User: The target is a DUF4258 domain-containing protein from Methylomonas.

Target sequence: MTDSDALKILRECVADDGRVFFSKHAIERMIQRKITRPQVLLCLEKGKITESPCRDPKGDWRCTIEHYTAGSIVTVAVAIKHNNNGERTVIVTVF

Starting minibinder sequence: SLREEIKRILRIMSKIMDWFDKQADKFWSEDDGFREFNRAKNNVQDAYMYLKEILEEIEEEEEEQ

A model of the two together, with the target as the first chain:
Amino acid sequence: MTDSDALKILRECVADDGRVFFSKHAIERMIQRKITRPQVLLCLEKGKITESPCRDPKGDWRCTIEHYTAGSIVTVAVAIKHNNNGERTVIVTVF
Amino acid sequence: SLREEIKRILRIMSKIMDWFDKQADKFWSEDDGFREFNRAKNNVQDAYMYLKEILEEIEEEEEEQ
Repeated sequence: MTDSDALKILRECVADDGRVFFSKHAIERMIQRKITRPQVLLCLEKGKITESPCRDPKGDWRCTIEHYTAGSIVTVAVAIKHNNNGERTVIVTVF
Repeated sequence: SLREEIKRILRIMSKIMDWFDKQADKFWSEDDGFREFNRAKNNVQDAYMYLKEILEEIEEEEEEQ
């Protein structure tokens, strides 16, 4: 999976209600860092990959995306999961 | 006190959020009801985040006194 492939999938997931899943850990990190759900979704929509997709032990594609807005950088680690119904994106954590 | 009541509610919501994380793989693989599942999860998560903000404001006011 290339960076371009991953970005295309992430943007499709953001556009399709229900294809982005925020883990509890990601929510706790967002509270600590004062990052909102819209900021994370904007990062997936308009950000750039800073850690290229690689397989994790579960077989998911993990990557990291970064977006600069309003004087700050939002960095998001995701896992892209594939099933019978297409791809879904899990927000694993934020920085 | 209101502070302690909010803390108890947050603890319950945290366990509900744990449950959503545990069920996610099941719903992703079946697709039936995943959108509704994800919406319910998001609503609980949003309420959790708002209550955390309220608690922080209560605790900051108590520290200033």

Advisor: Every structure here, and every gain, loss or neutral effect, is a computational estimate rather than a measurement.

User: Does the binder's Ala24→Met variant gain or lose predicted affinity compared with the starting baseline?

Advisor: Neither; predicted affinity is about the same. Ala24, in the binder's first helix, rests against target Phe21. Methionine keeps that contact and also reaches target Lys81 and Val90, so there seems to be room for a longer side chain but little reward. Alanine stays.

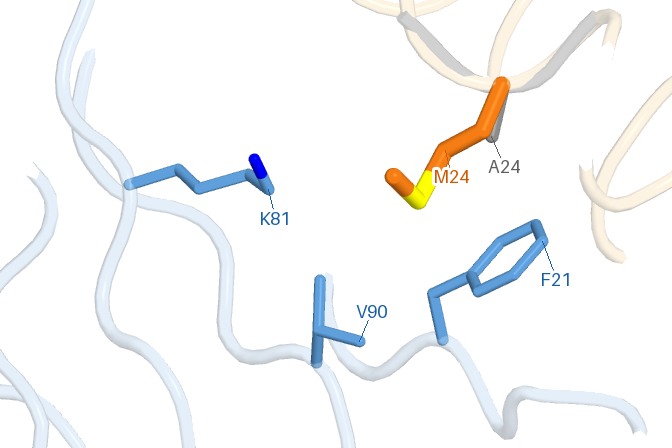
Ala24→Met beside target Phe21, Lys81 and Val90, with the old side chain gray, the new one orange and target residues blue. The close-ups each come from a single predicted structure, whose polar contacts are dashed; the discussion ignores those that don't recur across predictions.

User: Verdict on Asp21→Phe, Asp31→Glu, Phe34→Arg and Arg35→Glu together?

Advisor: Strongly detrimental, as modelled. Binder Arg35 forms a salt bridge with target Asp16; glutamate puts a like charge there, although it pairs with target Arg19. The binder's new Phe21 reaches target Ile27 and its Glu31 hydrogen-bonds to target Asn85, but its Arg34 finds no lasting partner. The binder also shifts, and its Ser14 and Met17 lose target Lys24. The charge reversal is a plausible culprit, though it is not isolated.

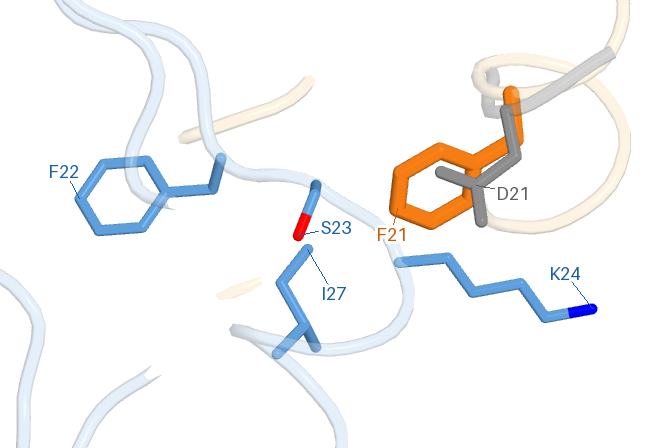
Asp21→Phe near target Phe22, Ser23, Lys24 and Ile27, with the old binder laid onto the new pose.

User: Is the variant with Asp18→Thr, Asn38→Glu, Tyr48→Phe and Glu56→Arg predicted to be an improvement?

Advisor: No, it is a large predicted step backward. The variant cannot be placed reliably, so only the old contacts offer clues. Binder Asp18 and Glu56 pair with target Lys24 and Lys34, while binder Asn38 and Tyr48 hydrogen-bond to the target's Val20 backbone and Glu28, respectively. Disturbing these polar pairings together may be too costly.

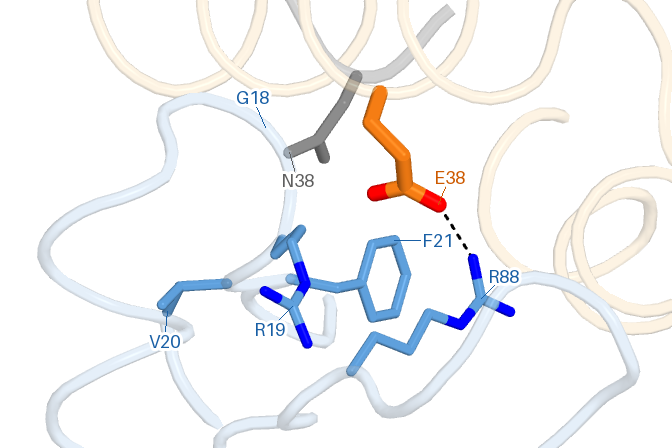
Asn38→Glu beside target Gly18, Arg19, Val20 and Phe21.

User: Where does Ile6→Leu stand relative to the baseline?

Advisor: Level with it in predicted binding. Neither side chain at this early position in the first helix holds a contact with the target, and both are similarly hydrophobic. Binder Trp28 picks up a contact with target Asn85, without evident benefit. The mutation is not kept.

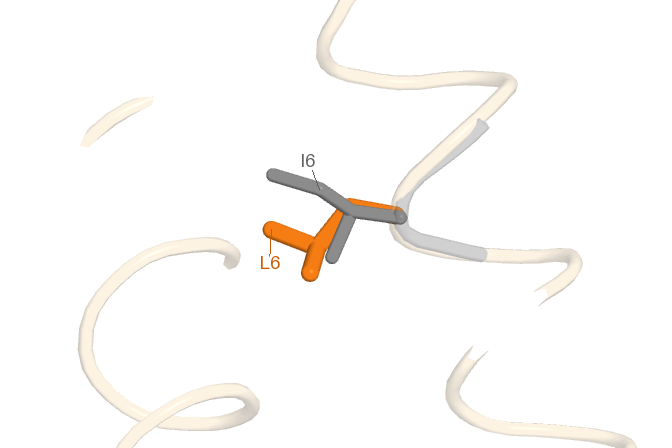
Ile6→Leu, with no target residue close enough to be drawn.

User: How does Asn38→Trp look for binding?

Advisor: Poor; predicted binding deteriorates sharply. Asn38, in the binder's second helix, hydrogen-bonds to the backbone of target Val20, which lies in a strand. Tryptophan trades that bond for contact with target Phe21, while binder Lys41 moves from that ring to the target's Phe22 backbone. An exposed strand backbone probably suits a small amide better than a bulky ring.

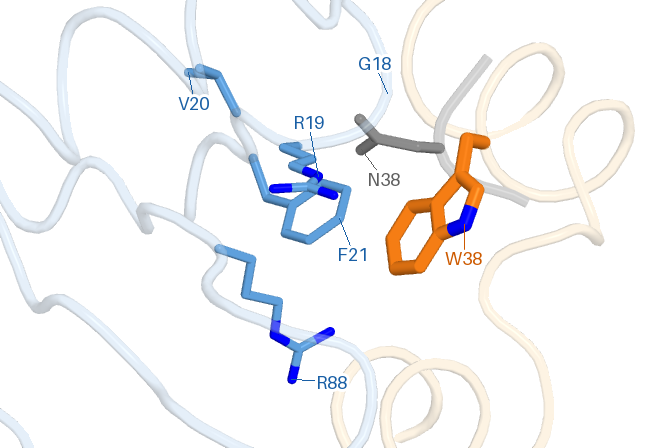
Asn38→Trp beside target Gly18, Val20 and Phe21.

User: Does combining Trp28→Val, Ser29→Gln, Arg35→Tyr and Asn38→Tyr weaken binding?

Advisor: Yes, predicted binding is much weaker, and no dependable bound arrangement emerges. The variant removes the ring lying against target Arg88, the charge paired with target Asp16 and the amide bonded to target Val20. Any of these losses could matter, whereas binder Ser29 only grazes target Asn83.

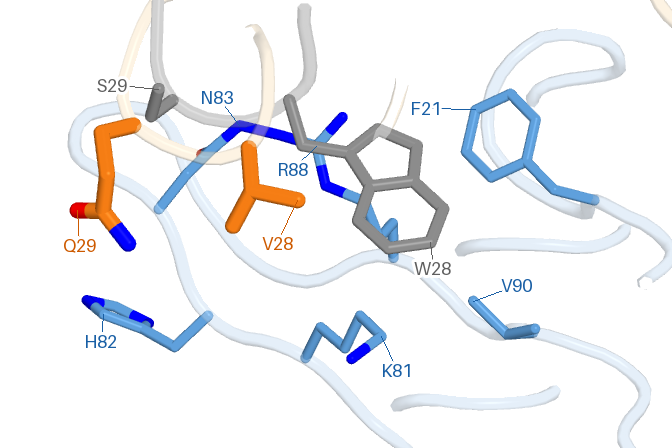
Trp28→Val and Ser29→Gln near target Lys81, His82, Asn83 and Arg88.

User: Does the variant with Ala24→Pro, Asp25→Pro, Glu30→Arg and Phe34→Pro gain or lose affinity?

Advisor: It loses a great deal of predicted affinity, and its position on the target is uncertain. Apart from binder Ala24 against target Phe21, the original residues make only glancing contacts. However, all three prolines fall within helices. Proline lacks the backbone hydrogen needed for helical hydrogen bonding, so damage to the binder's fold is a reasonable inference.

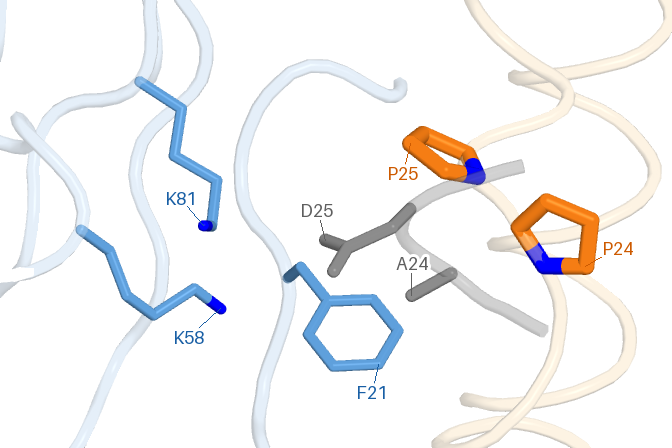
Ala24→Pro and Asp25→Pro near target Phe21, Lys58 and Lys81, with the variant laid onto the earlier design's pose.

User: Verdict on Phe34→Gln, Arg35→Asn, Lys41→Phe and Gln45→Arg?

Advisor: Highly detrimental in the prediction, with no trustworthy view of the new contacts. In the baseline, binder Gln45 hydrogen-bonds to target Arg37 and the target's Phe22 backbone, so arginine here could meet a repelling charge. The salt bridge from binder Arg35 is also removed, and binder Lys41, which lies against target Phe21, is replaced. No single mutation can be blamed.

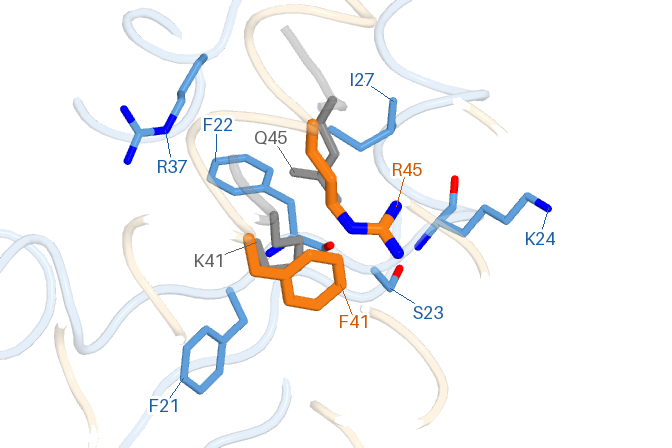
Gln45→Arg and Lys41→Phe near target Phe21, Phe22, Ile27 and Arg37.

User: Is the variant with Asp31→Asn, Phe34→Leu, Phe37→Gln and Gln45→Glu an improvement?

Advisor: No, it is a predicted step backward. Binder Glu45 stays against target Ile27 and forms a salt bridge with target Arg37, but loses the hydrogen bond to the target's Phe22 backbone, which binder Lys41 now engages. The other mutations give up faint contacts. Losing glutamine's hydrogen-bond donor or the two aromatic rings may outweigh the new charge pair.

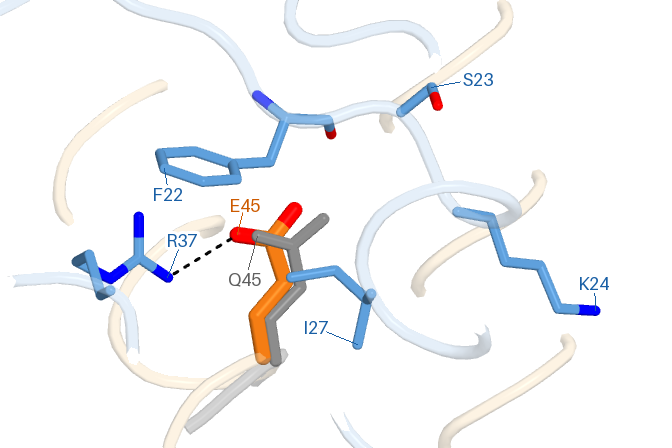
Gln45→Glu beside target Phe22, Ile27 and Arg37.

User: Where does Asp31→Gly stand against the baseline?

Advisor: Ahead in predicted binding, so it becomes the new baseline. Position 31 lies in the loop between the binder's helices and only brushes target Asn85, before and after. Elsewhere, binder Arg35 gains a salt bridge with target Asp17 and binder Lys41 bonds to the target's Phe22 backbone, while binder Met49 and Lys52 lose packing against target Met30 and Ile31, respectively. Local contacts do not explain the gain; glycine's flexibility may let the helices settle more favorably.

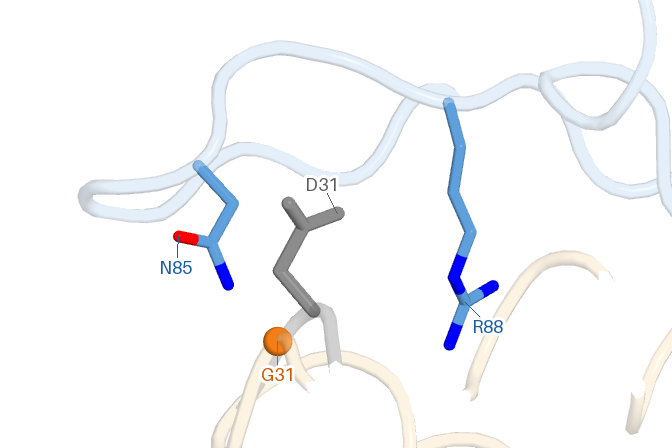
Asp31→Gly near target Asn85 and Arg88.

User: How does Phe34→Trp look for binding?

Advisor: Unremarkable, with computed binding essentially unchanged. Phe34, early in the binder's second helix, leans on target Arg88, and tryptophan also covers target Arg19 and Phe21. Binder Asn38 gains a bond to the target's Gly18 backbone, but binder Ser14 and Met17 lose target Lys24. The gains and losses may cancel, and the baseline stands.

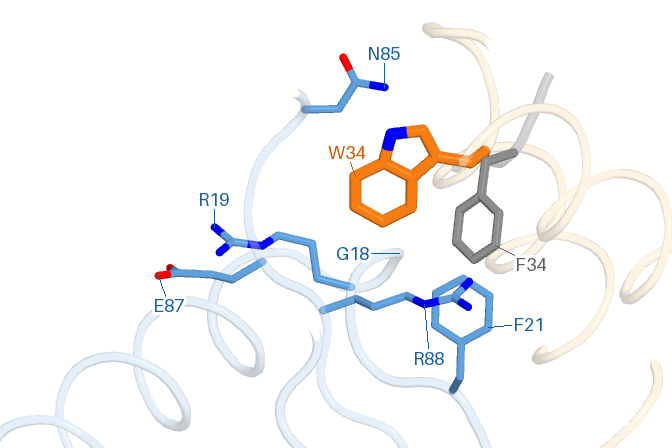
Phe34→Trp beside target Arg19, Phe21 and Arg88.

User: Does Gln45→Trp weaken binding?

Advisor: Yes, it is predicted to. Tryptophan lies against target Phe22, Ile27, Met30 and Arg37, but gives up glutamine's hydrogen bonds to the target's Phe22 backbone and Arg37. The binder's first helix also loses contacts with target Ser23 and Lys24. The larger ring apparently fits less well than a slim polar side chain.

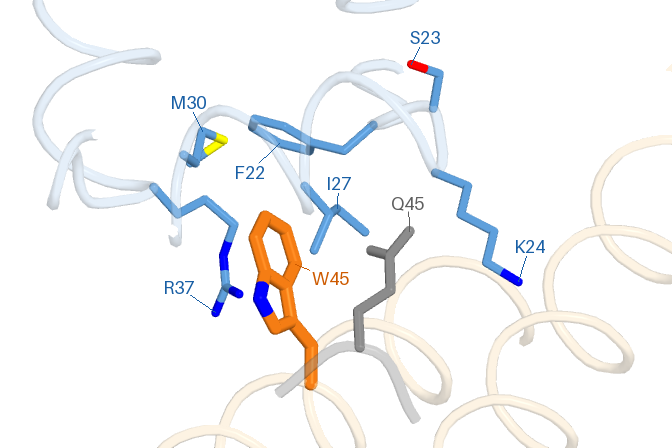
Gln45→Trp among target Phe22, Ile27, Met30 and Arg37.

User: Does the variant with Asp21→Glu, Asp25→Glu, Trp28→Phe and Ser29→Glu gain or lose affinity?

Advisor: It loses predicted affinity. In this baseline, binder Asp25 forms salt bridges with target Lys81 and Arg88, and glutamate loses them despite having the same charge. Binder Phe28 keeps much of tryptophan's packing but lets go of target Asn85. Binder Glu21 drops aspartate's contacts with target Ser23 and Lys24, and binder Glu29 hardly engages. Together, these changes probably loosen the first helix's hold.

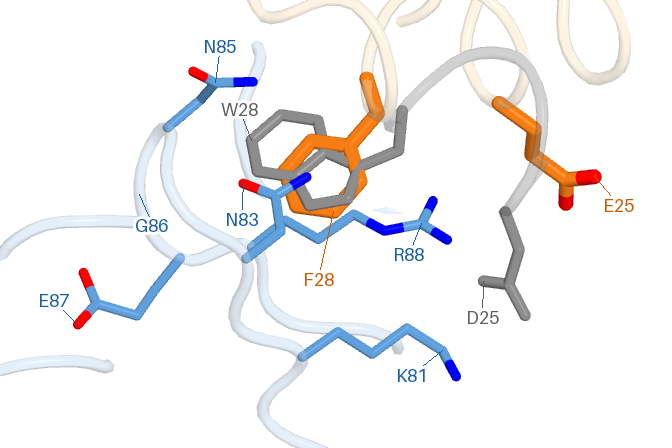
Trp28→Phe and Asp25→Glu near target Lys81, Asn83, Asn85 and Arg88.

User: Verdict on Asp21→Glu, Ser29→Asp, Phe34→Trp and Lys52→Arg?

Advisor: Beneficial, as computed, and all four join Gly31 in the baseline. Where serine barely reaches, binder Asp29 hydrogen-bonds to target Asn83 and, through its backbone, to target Asn85. Binder Arg52 turns lysine's light touch on target Ile31 into packing and adds a salt bridge with target Glu28. Binder Trp34 again spans target Arg19, Phe21 and Arg88, while binder Glu21 leaves target Ser23 and Lys24 for Phe21. Binder Ser14 and Met17 lose their contacts. Since Phe34→Trp alone is neutral, the gain seems to need at least one of the other mutations.

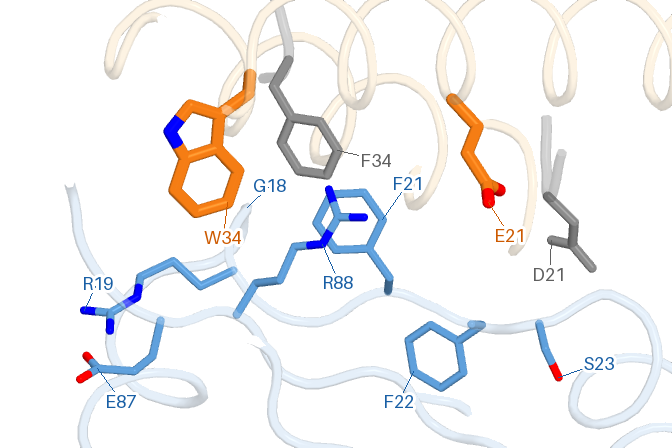
Phe34→Trp and Asp21→Glu near target Arg19, Phe21, Ser23 and Arg88.

User: Is Arg35→Phe predicted to improve on that baseline?

Advisor: No, it is modelled as a major step backward. Binder Arg35 pairs with target Asp16 and lies along target Gly18 and Arg19. Phenylalanine keeps only the last of these contacts. This suggests that the positive charge matters beside the target's acidic loop, consistent with the poor results of variants carrying glutamate, tyrosine or asparagine here.

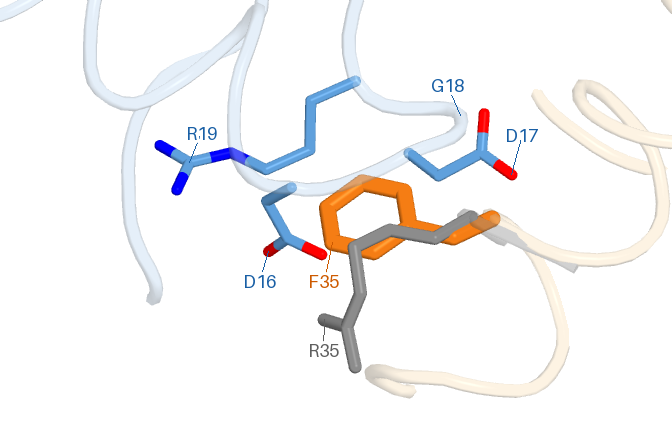
Arg35→Phe beside target Asp16, Asp17, Gly18 and Arg19.

User: Where does Asn38→Val stand?

Advisor: Far behind the baseline in predicted binding. Binder Asn38 now hydrogen-bonds to the backbone of target Gly18 and Val20. Valine touches target Gly18 and Phe21, but its side chain cannot form such bonds, and binder Trp34 and Arg35 lose some packing too. With both small valine and large tryptophan faring badly, hydrogen bonding seems more important than size alone.

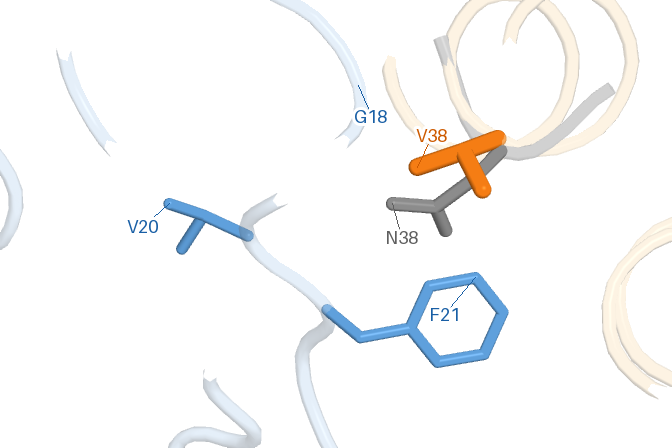
Asn38→Val beside target Gly18, Val20 and Phe21.

User: How does Tyr48→Glu look for binding?

Advisor: Poor; modelled binding falls steeply. In this baseline, Tyr48 on the binder's second helix only skims target Ile27, Glu28 and Ile31, and glutamate makes no stable contact, so direct contacts hardly explain such a drop. Repulsion from target Glu28 may contribute. Elsewhere, binder Asn42 and Gln45 lose packing against target Phe22, and binder Asp29 loses its bond to target Asn85.

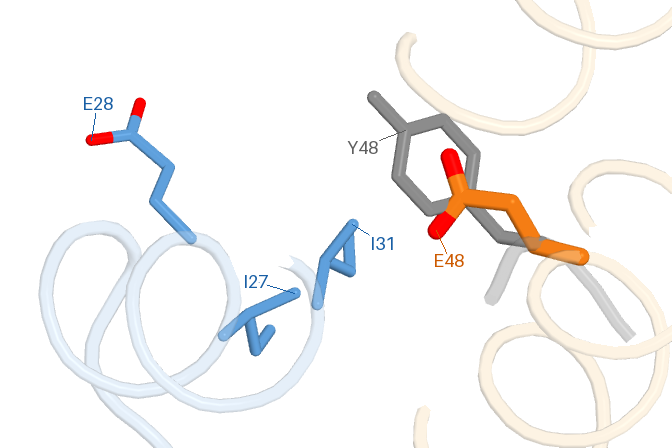
Tyr48→Glu near target Ile27, Glu28 and Ile31.

User: Which design is best overall?

Advisor: The one carrying Asp21→Glu, Ser29→Asp, Asp31→Gly, Phe34→Trp and Lys52→Arg. It is predicted to bind better than the starting design, with a confidently modelled interface.

Final sequence: SLREEIKRILRIMSKIMDWFEKQADKFWDEGDGWREFNRAKNNVQDAYMYLREILEEIEEEEEEQ

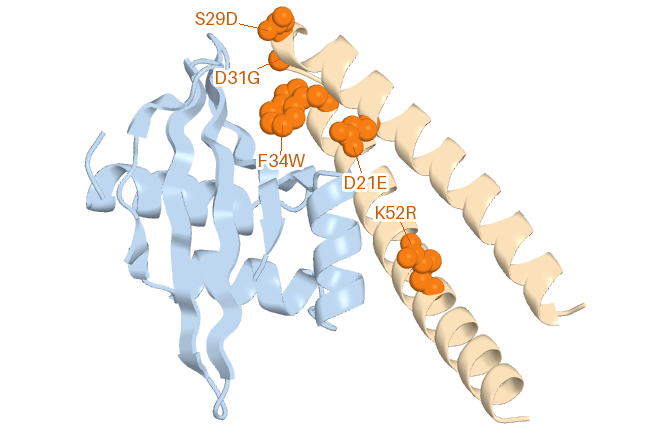
The whole final complex, with the target pale blue, the binder pale orange and side chains that differ from the start as orange spheres.

User: What does this target want from a binder?

Advisor: The predictions favor a second helix with well-matched polar groups. The clearest preferences are binder Asn38, whose amide bonds to the target's Gly18 and Val20 backbone, and binder Arg35, beside target Asp16. Single mutations also support glutamine over tryptophan at binder position 45 and tyrosine over glutamate at 48. In the final model, binder Asn42 adds backbone hydrogen bonds, binder Met49 covers target Met30 and Ile31, and binder Asp18, Arg39, Asp46 and Glu56 pair with target Lys24, Asp16, Arg37 and Lys34, respectively, though none is tested alone.

Glycine is favored at binder loop position 31. Binder Asp25 and Trp28 near target Arg88, and the set of binder Glu21, Asp29, Trp34 and Arg52, are supported only in combination. The predictions argue against hydrophobic replacements at binder positions 35, 38 and 45, a negative charge at 48 and, probably, prolines within the helices.